Engineer: The target is toxin Y4kP from Pseudomonadota, possibly a single domain of it: MQVAWTKPALEDLDQIQDYVAQDSPRAAYRLVADILSSVDTTLPNNPMAGRPGRIDATREWVVPQTRYIIAYRITSKIEVLAVVHGAREWPAYFG

The starting minibinder is: DKYEKLAKIALEEFKKNKTPENFRKAAVLQFKVMLSTIWDWQQEAESKGKSVSGIVFELLAEQKAAYENIDRIARSQ

The predicted pose of the binder on its target:
């Protein structure tokens, strides 16, 4: 099953990268690369790896070794809706 | 795209003046190129009915090489 990134989810990654790079460009690179790689290696073969999400018809998967959560839904493909830090306020809706 | 042009400029500025700010700017812009490319390739694949499998993996390999080059320049002082 294929993974597709929504534009809001890519914008979340962009904001994460910008924020972390203020302190450490190396840490920002590693974090975002790890998030992208973990999603691409896990969700295609394990679409049900996440738990039922806080928002209907979504699932939530904690990226291992990080505090980031992937919000996604399963249609004909795995649609990544958001990337959210676990300590931050959860969005009321995606999109 | 505009991020590719900006990333090239930032890399050349970093080569000329190896400050932490120029390193950060070069690294950040290169990553923005990668994110923009993921979006563009997905849209093209979908419009042509092609698979998007492996796009992220290939781009991460390219980004790793690009980042390592920037990091190598930073350490060559």
């Amino acid at each position: 099953m294929q993974v597709a990134w929504t534009k809001p989810a890519l914008e979340d990654l962009d904001q994460i990268q910008d924020y972390v790079a203020q302190d450490s460009p190396r840490a920002a690179y590693r974090l975002v690369a790890d998030i992208l790689s973990s999603v691409d290696t896990t969700l295609p073969n394990n679409p049900m790896a996440g738990r039922p999400g806080r928002i209907d018809a979504t699932r939530e998967w904690v990226v291992p070794q990080t505090r980031y959560i992937i919000a996604y839904r399963i249609t004909s493909k795995i649609e990544v809706l958001a990337v959210v830090h676990g300590a931050r306020e959860w969005p009321a809706y995606f999109g | 795209d505009k991020y590719e042009k900006l990333a090239k400029i930032a890399l050349e500025e970093f080569k000329k003046n190896k400050t932490p700010e120029n390193f950060r700017k070069a690294a950040v812009l290169q990553f923005k190129v990668m994110l923009s490319t993921i979006w563009d390739w997905q849209q093209e694949a979908e419009s042509k009915g092609k698979s998007v499998s492996g796009i992220v993996f290939e781009l991460l390999a390219e980004q790793k090489a690009a980042y390592e080059n920037i990091d190598r320049i930073a350490r060559s002082q």

Analyst: The structures and every effect on binding are computed predictions, not measurements.

Engineer: The first step changes the binder's L to A at position 35 and E to S at position 46. Is that affinity-enhancing, affinity-reducing or affinity-neutral?

Analyst: Strongly affinity-reducing, by prediction, so the starting design remains the parent. In its second helix, L35 rests against target L13 and D14, and E46 forms a salt bridge with target K77. The variant has no reliable bound arrangement. Shortening both side chains plausibly removes packing and charge pairing, but their shares can't be separated.

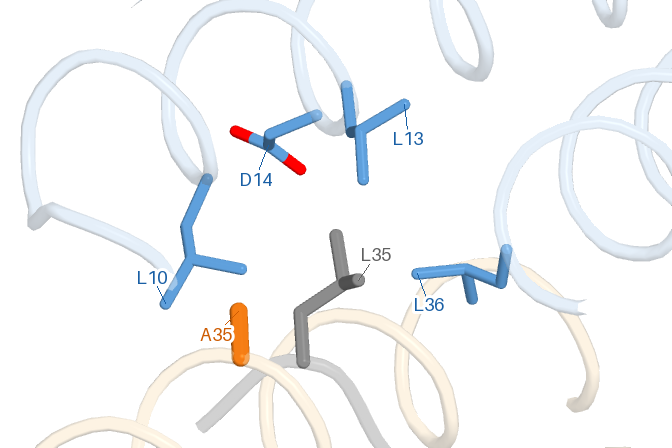
L to A at position 35 near target L10, L13, D14 and L36, with the old side chain gray, the new one orange and target residues blue. Only one of the repeated predictions is pictured each time, with dashes for its possible hydrogen bonds; some don't hold up in repeat predictions, and the text doesn't count them.

Engineer: Is R to W at position 24, with Y to W at position 67, likely to hurt the interaction?

Analyst: Yes, it likely hurts badly, and both are dropped. Binder W24 keeps the arginine's contact with target P25 and adds R26 and Y29. Binder W67, however, touches only target R26, where tyrosine also reaches Y29. Binder F23 leaves target P25, and binder I38 leaves target L36, suggesting that the bulky rings disturb the wider fit.

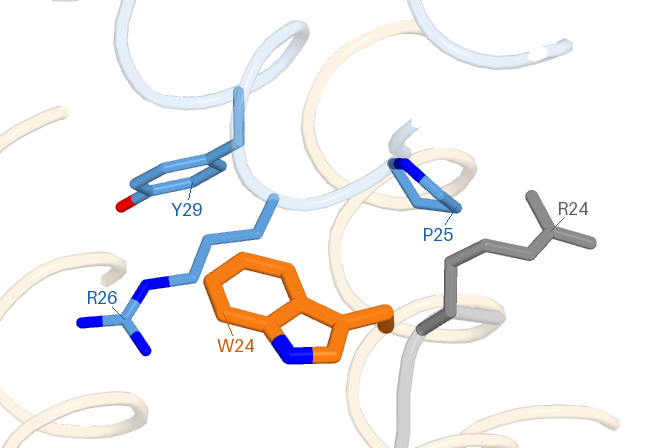
R to W at position 24 near target P25, R26 and Y29, with the old binder overlaid on the new pose.

Engineer: Were the binder to carry K to N at position 32 and D to Y at position 71, how would it fare?

Analyst: Likely worse than the parent, which stays. Binder K32 pairs with target D14 and D18, while the shorter, neutral asparagine only grazes D14. At binder position 71, tyrosine trades a salt bridge with target R26 for packing and a hydrogen bond to its backbone, and binder Y67 loses that arginine. Lost charge pairing may explain the decline.

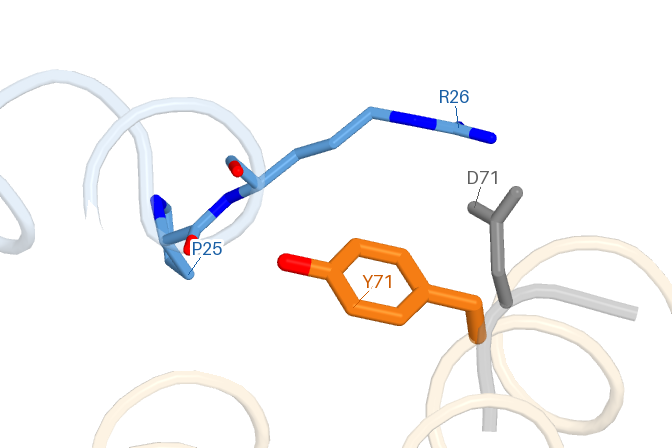
D to Y at position 71, with target P25 and R26.

Engineer: How does binding shift, if at all, with R to Y at position 24 and D to W at position 71?

Analyst: It isn't predicted to shift appreciably, so neither is kept. Binder Y24 retains target P25 and adds R26, while binder W71 gives up the salt bridge and finds no lasting partner. Binder F23 and Y67 lose packing, but binder V28 picks up target Q17 and P25. The gains may offset the losses.

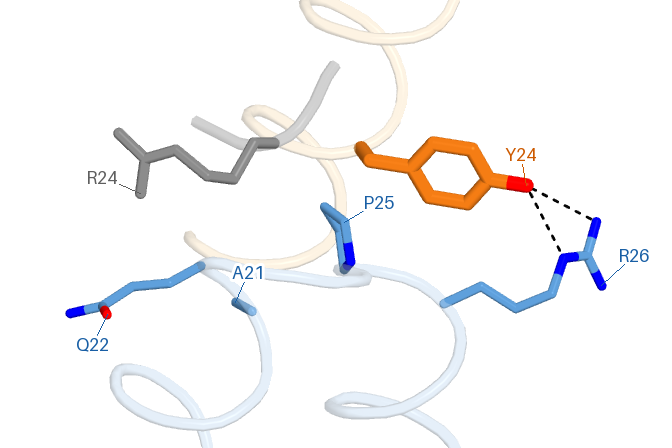
R to Y at position 24, with target A21, Q22, P25 and R26.

Engineer: How does K to E at position 2, with D to E at position 71, stack up against the parent?

Analyst: Ahead of it on predicted binding, so this becomes the parent. Binder E71, in the third helix, preserves the salt bridge with target R26, and binder Y67 gains a hydrogen bond to that arginine's backbone. Glutamate's extra reach may ease the geometry. Position 2, in the binder's first helix, has no stable target contact either way, though its charge reversal could still contribute.

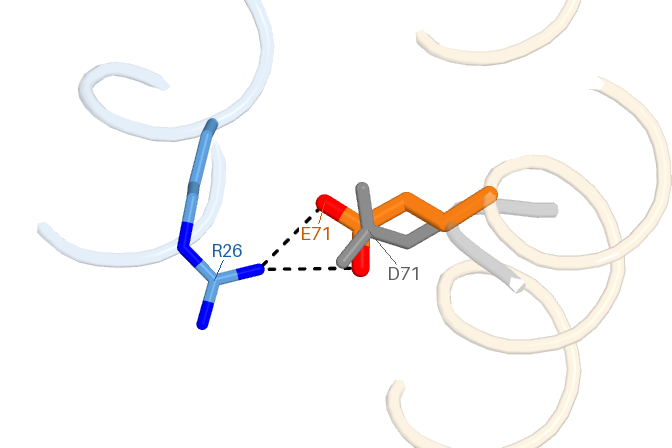
D to E at position 71, with target R26.

Engineer: What happens to binding with F to Y at position 31 and L to F at position 60?

Analyst: It likely falls sharply, and the parent stands. Binder F31 lies against target Q17 and V32, and binder L60 against target A33, L36 and S37. The variant can't be placed with confidence. This largely nonpolar surface may have no room for an added hydroxyl or a larger ring, but either mutation could be responsible.

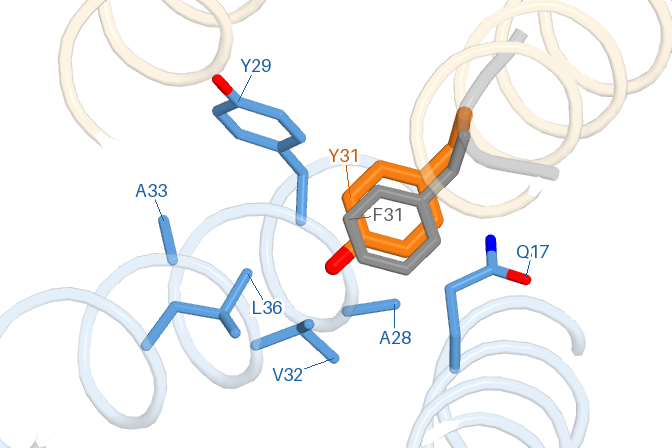
F to Y at position 31, with target Q17, A28, Y29, V32, A33 and L36.

Engineer: How would you categorise Y to F at position 67: enhancing, reducing or neutral for affinity?

Analyst: Neutral, as modelled, so tyrosine stays. Removing the hydroxyl costs the hydrogen bond to target R26's backbone, but the ring still covers target R26 and Y29 and adds P25. That bond therefore seems dispensable, or the extra packing compensates.

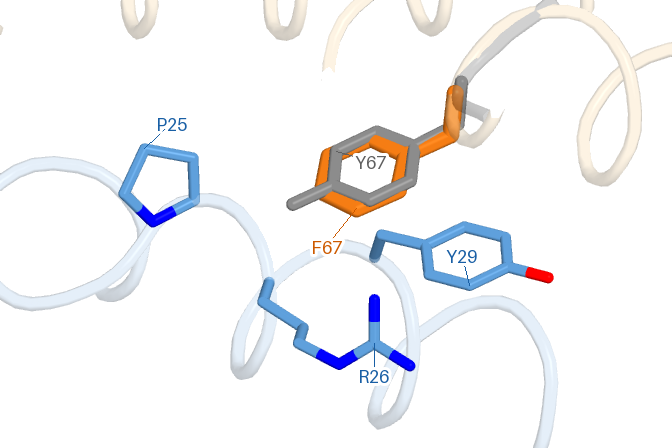
Y to F at position 67, with target P25, R26 and Y29.

Engineer: Does it hurt to combine N to L at position 22 with Y to F at position 67?

Analyst: No, predicted binding stays about the same, and neither carries forward. Binder F67 makes the same contacts as in the previous step. Neither asparagine nor leucine at binder position 22 steadily engages the target, which fits the lack of effect.

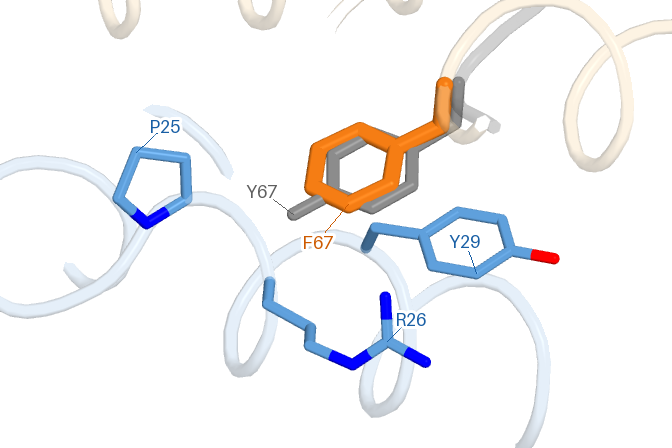
Y to F at position 67 in the paired variant, with target P25, R26 and Y29.

Engineer: With L to F at position 35 and S to N at position 51, how would the binder fare?

Analyst: Likely better than the parent, which it replaces. Binder F35 keeps target L13 and D14 and extends to V32. Binder F31 gains target Y29, although binder I38 loses target L36. In the binder's loop, N51 leans on target Q2 where serine makes a hydrogen bond. The larger ring may fill the nonpolar space better, but this step doesn't isolate it.

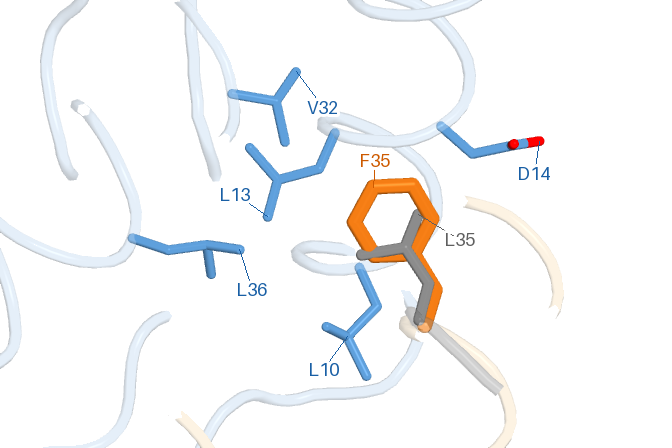
L to F at position 35, with target L10, L13, D14, V32 and L36.

Engineer: Does binding shift with F to E at position 23 and L to S at position 60?

Analyst: It shifts far downward in the prediction, so both are discarded. Binder F23 covers target P25, and binder L60 meets target A33, L36 and S37. No dependable complex emerges for the variant. Putting charged or small polar groups at these hydrophobic contacts probably weakens one or both.

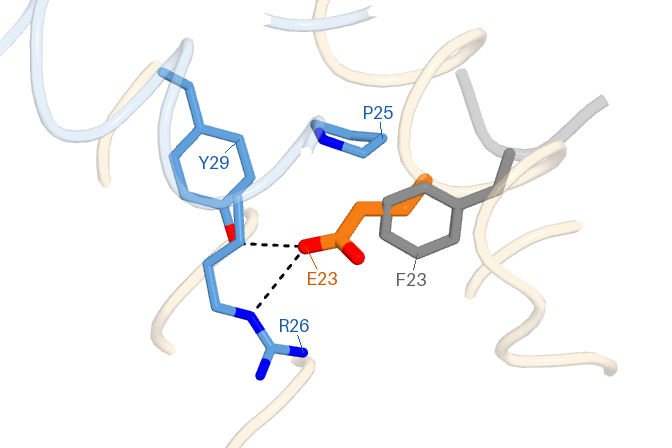
F to E at position 23, with target P25, R26 and Y29.

Engineer: Where does V to Y at position 56, with F to Y at position 57, stand against the parent?

Analyst: Behind it on computed binding, so the parent holds. Binder Y56 keeps target D40, reaches V3 and W5, and hydrogen-bonds to V3's backbone, but surrenders valine's contact with target L36. Binder Y57 loses the phenylalanine's packing against target D40 and T41. The new contacts apparently don't repay the lost ones.

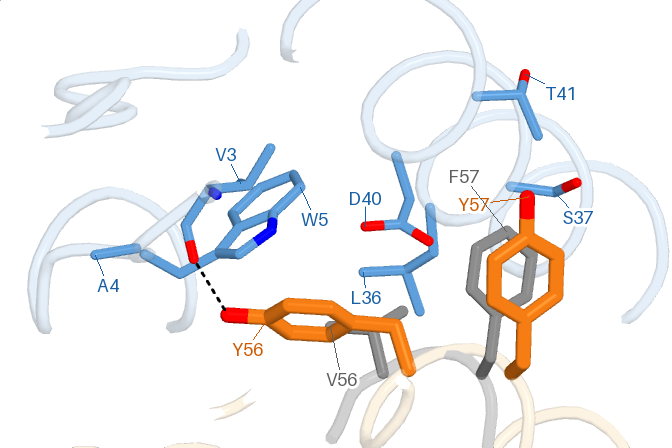
V to Y at position 56 and F to Y at position 57, with target V3, A4, W5, L36, S37, D40 and T41.

Engineer: What happens to binding with V to R at position 28 and V to G at position 52?

Analyst: It likely stays put, and so does the parent. Where binder V28 only brushes the target, arginine forms salt bridges with target D14 and D18. Binder K32 loses its own bridge to D18, so the two may compete for the same acids. Binder G52 keeps the backbone hydrogen bond to target Q2 but lacks valine's packing there.

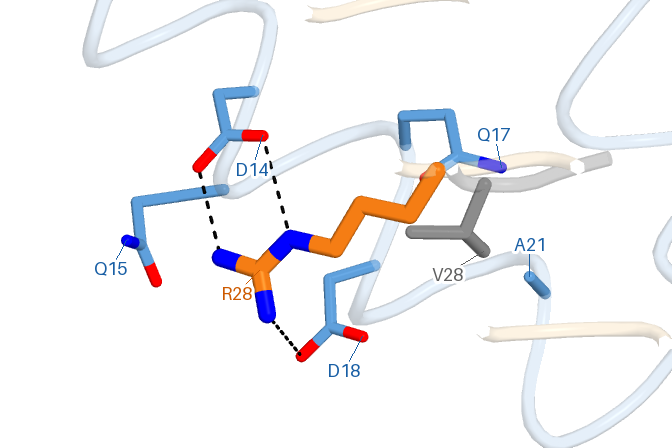
V to R at position 28, with target D14, Q15, Q17, D18 and A21.

Engineer: Is K to E at position 64 affinity-enhancing, affinity-reducing or affinity-neutral?

Analyst: Predicted to be heavily affinity-reducing, so lysine stays. Binder K64 hardly reaches target Y29, while glutamate settles against it and binder Q63 loses contact with it. Those small changes don't explain so large a drop. The charge reversal itself may be unfavorable here.

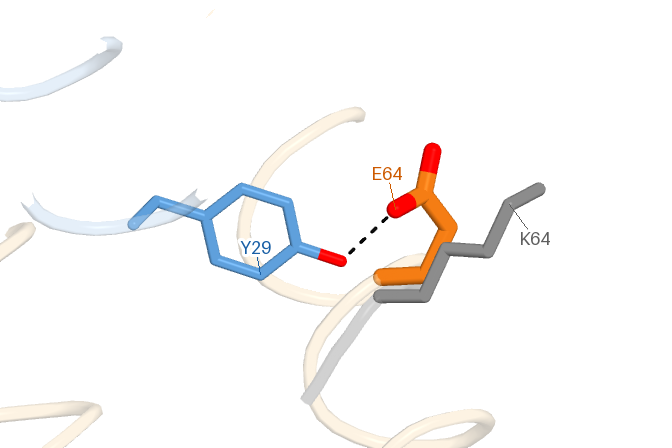
K to E at position 64, with target Y29.

Engineer: Is Q to M at position 63 likely to hurt the interaction?

Analyst: Yes, it likely does, and the mutation is left behind. Both side chains sit against target Y29. Binder V28 even gains target Q17, and binder Y67 gains target P25, so the contacts don't account for the loss. Perhaps this site prefers a polar group.

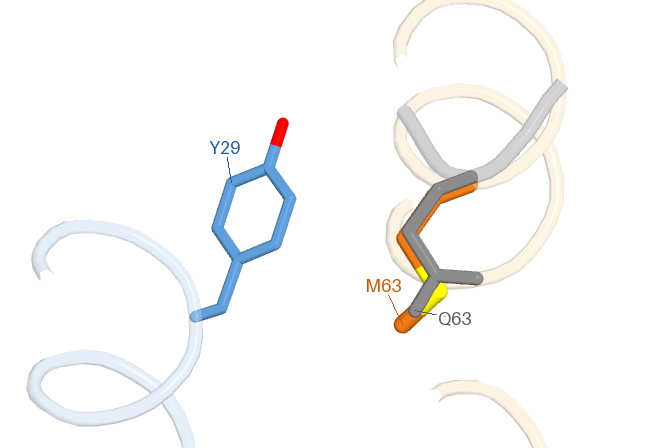
Q to M at position 63, with target Y29.

Engineer: Were the binder to carry F to A at position 35, how would it compare?

Analyst: Likely far worse than the parent, so phenylalanine remains. Its ring spans target L13, D14 and V32, whereas alanine just skims target L10. Binder F31 picks up target L13 and D14 and leaves Y29, as though moving toward the gap. This lone mutation suggests that hydrophobic bulk matters here, consistent with the first step.

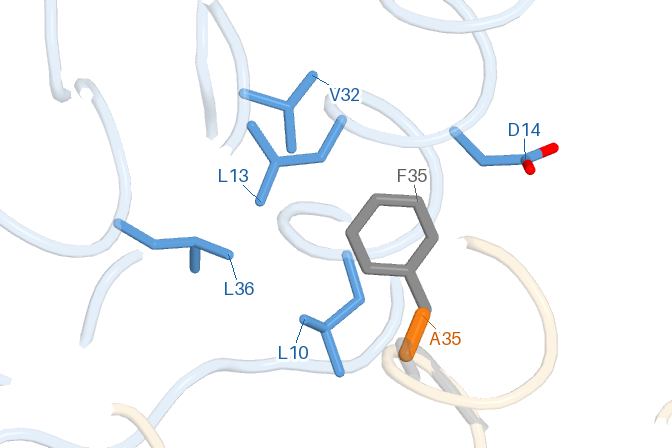
F to A at position 35, with target L10, L13, D14, V32 and L36.

Engineer: Which way, if any, does binding shift with Q to H at position 63?

Analyst: Upward, by prediction, making this the new parent. Histidine keeps the contact with target Y29. Binder V28, F31 and V52 gain target Q17, A28 and A4 respectively, while binder K32 loses its bridge to target D18. A ring that is both aromatic and polar may suit the target's tyrosine better than glutamine or methionine does.

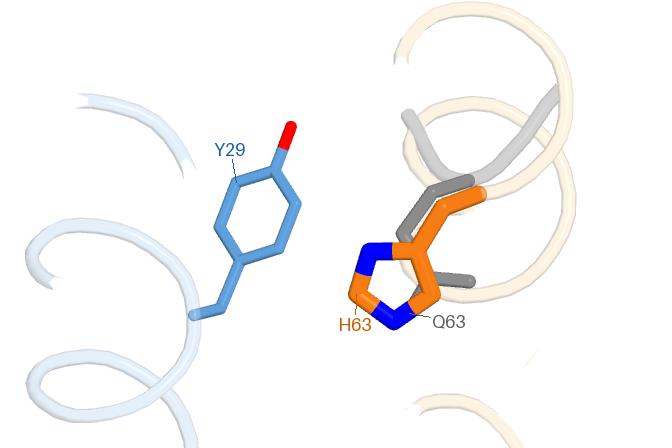
Q to H at position 63, with target Y29.

Engineer: How does F to L at position 31 stack up against that parent?

Analyst: Roughly level on expected binding, so it isn't adopted. Leucine holds target Q17 and V32 but lets go of A28 and Y29. Binder K32 regains its bridge to target D18, and binder V28's backbone hydrogen-bonds to target Q17, which may compensate for the smaller side chain.

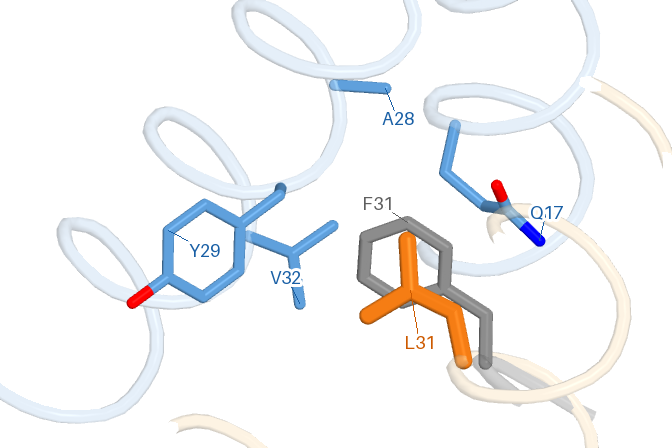
F to L at position 31, with target Q17, A28, Y29 and V32.

Engineer: Which design is best overall?

Analyst: The current parent, predicted to bind far better than the start. It carries K to E at position 2, L to F at position 35, S to N at position 51, Q to H at position 63 and D to E at position 71.

Its sequence is: DEYEKLAKIALEEFKKNKTPENFRKAAVLQFKVMFSTIWDWQQEAESKGKNVSGIVFELLAEHKAAYENIERIARSQ

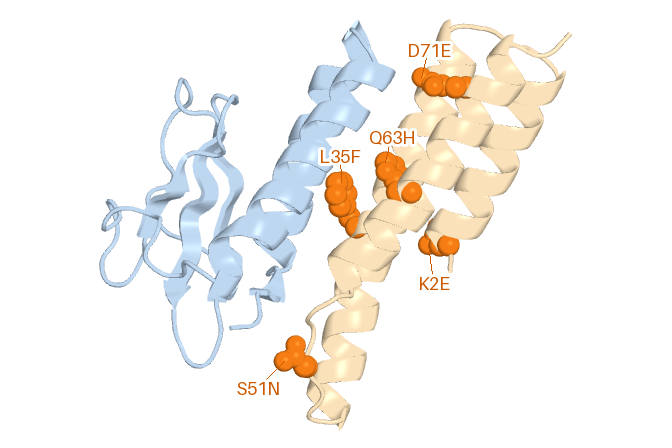
The whole final complex, with the target pale blue, the binder pale orange and side chains that differ from the start as orange spheres.

Engineer: What does this target want from a binder?

Analyst: The predictions favor a hydrophobic center, with a large side chain such as phenylalanine at binder position 35, against target L13, D14 and V32, and phenylalanine or leucine at binder position 31. Binder V56 and L60 cover target L36 and look worth keeping, though that evidence comes from paired mutations. Binder I38, W39 and Q42 meet the target between A4 and L10, but no step tests them.

Around target P25, R26 and Y29, the favored binder presents rings: phenylalanine at 23, histidine at 63, and tyrosine or phenylalanine at 67. It also matches charges, with binder K32, E46 and E71 facing target D14, K77 and R26 respectively.

The predictions argue most directly against giving the binder alanine at 35, methionine at 63 or glutamate at 64. They also disfavor paired tryptophans at 24 and 67, and paired tyrosines at 56 and 57. A new contact has to be weighed against the packing or salt bridge it displaces.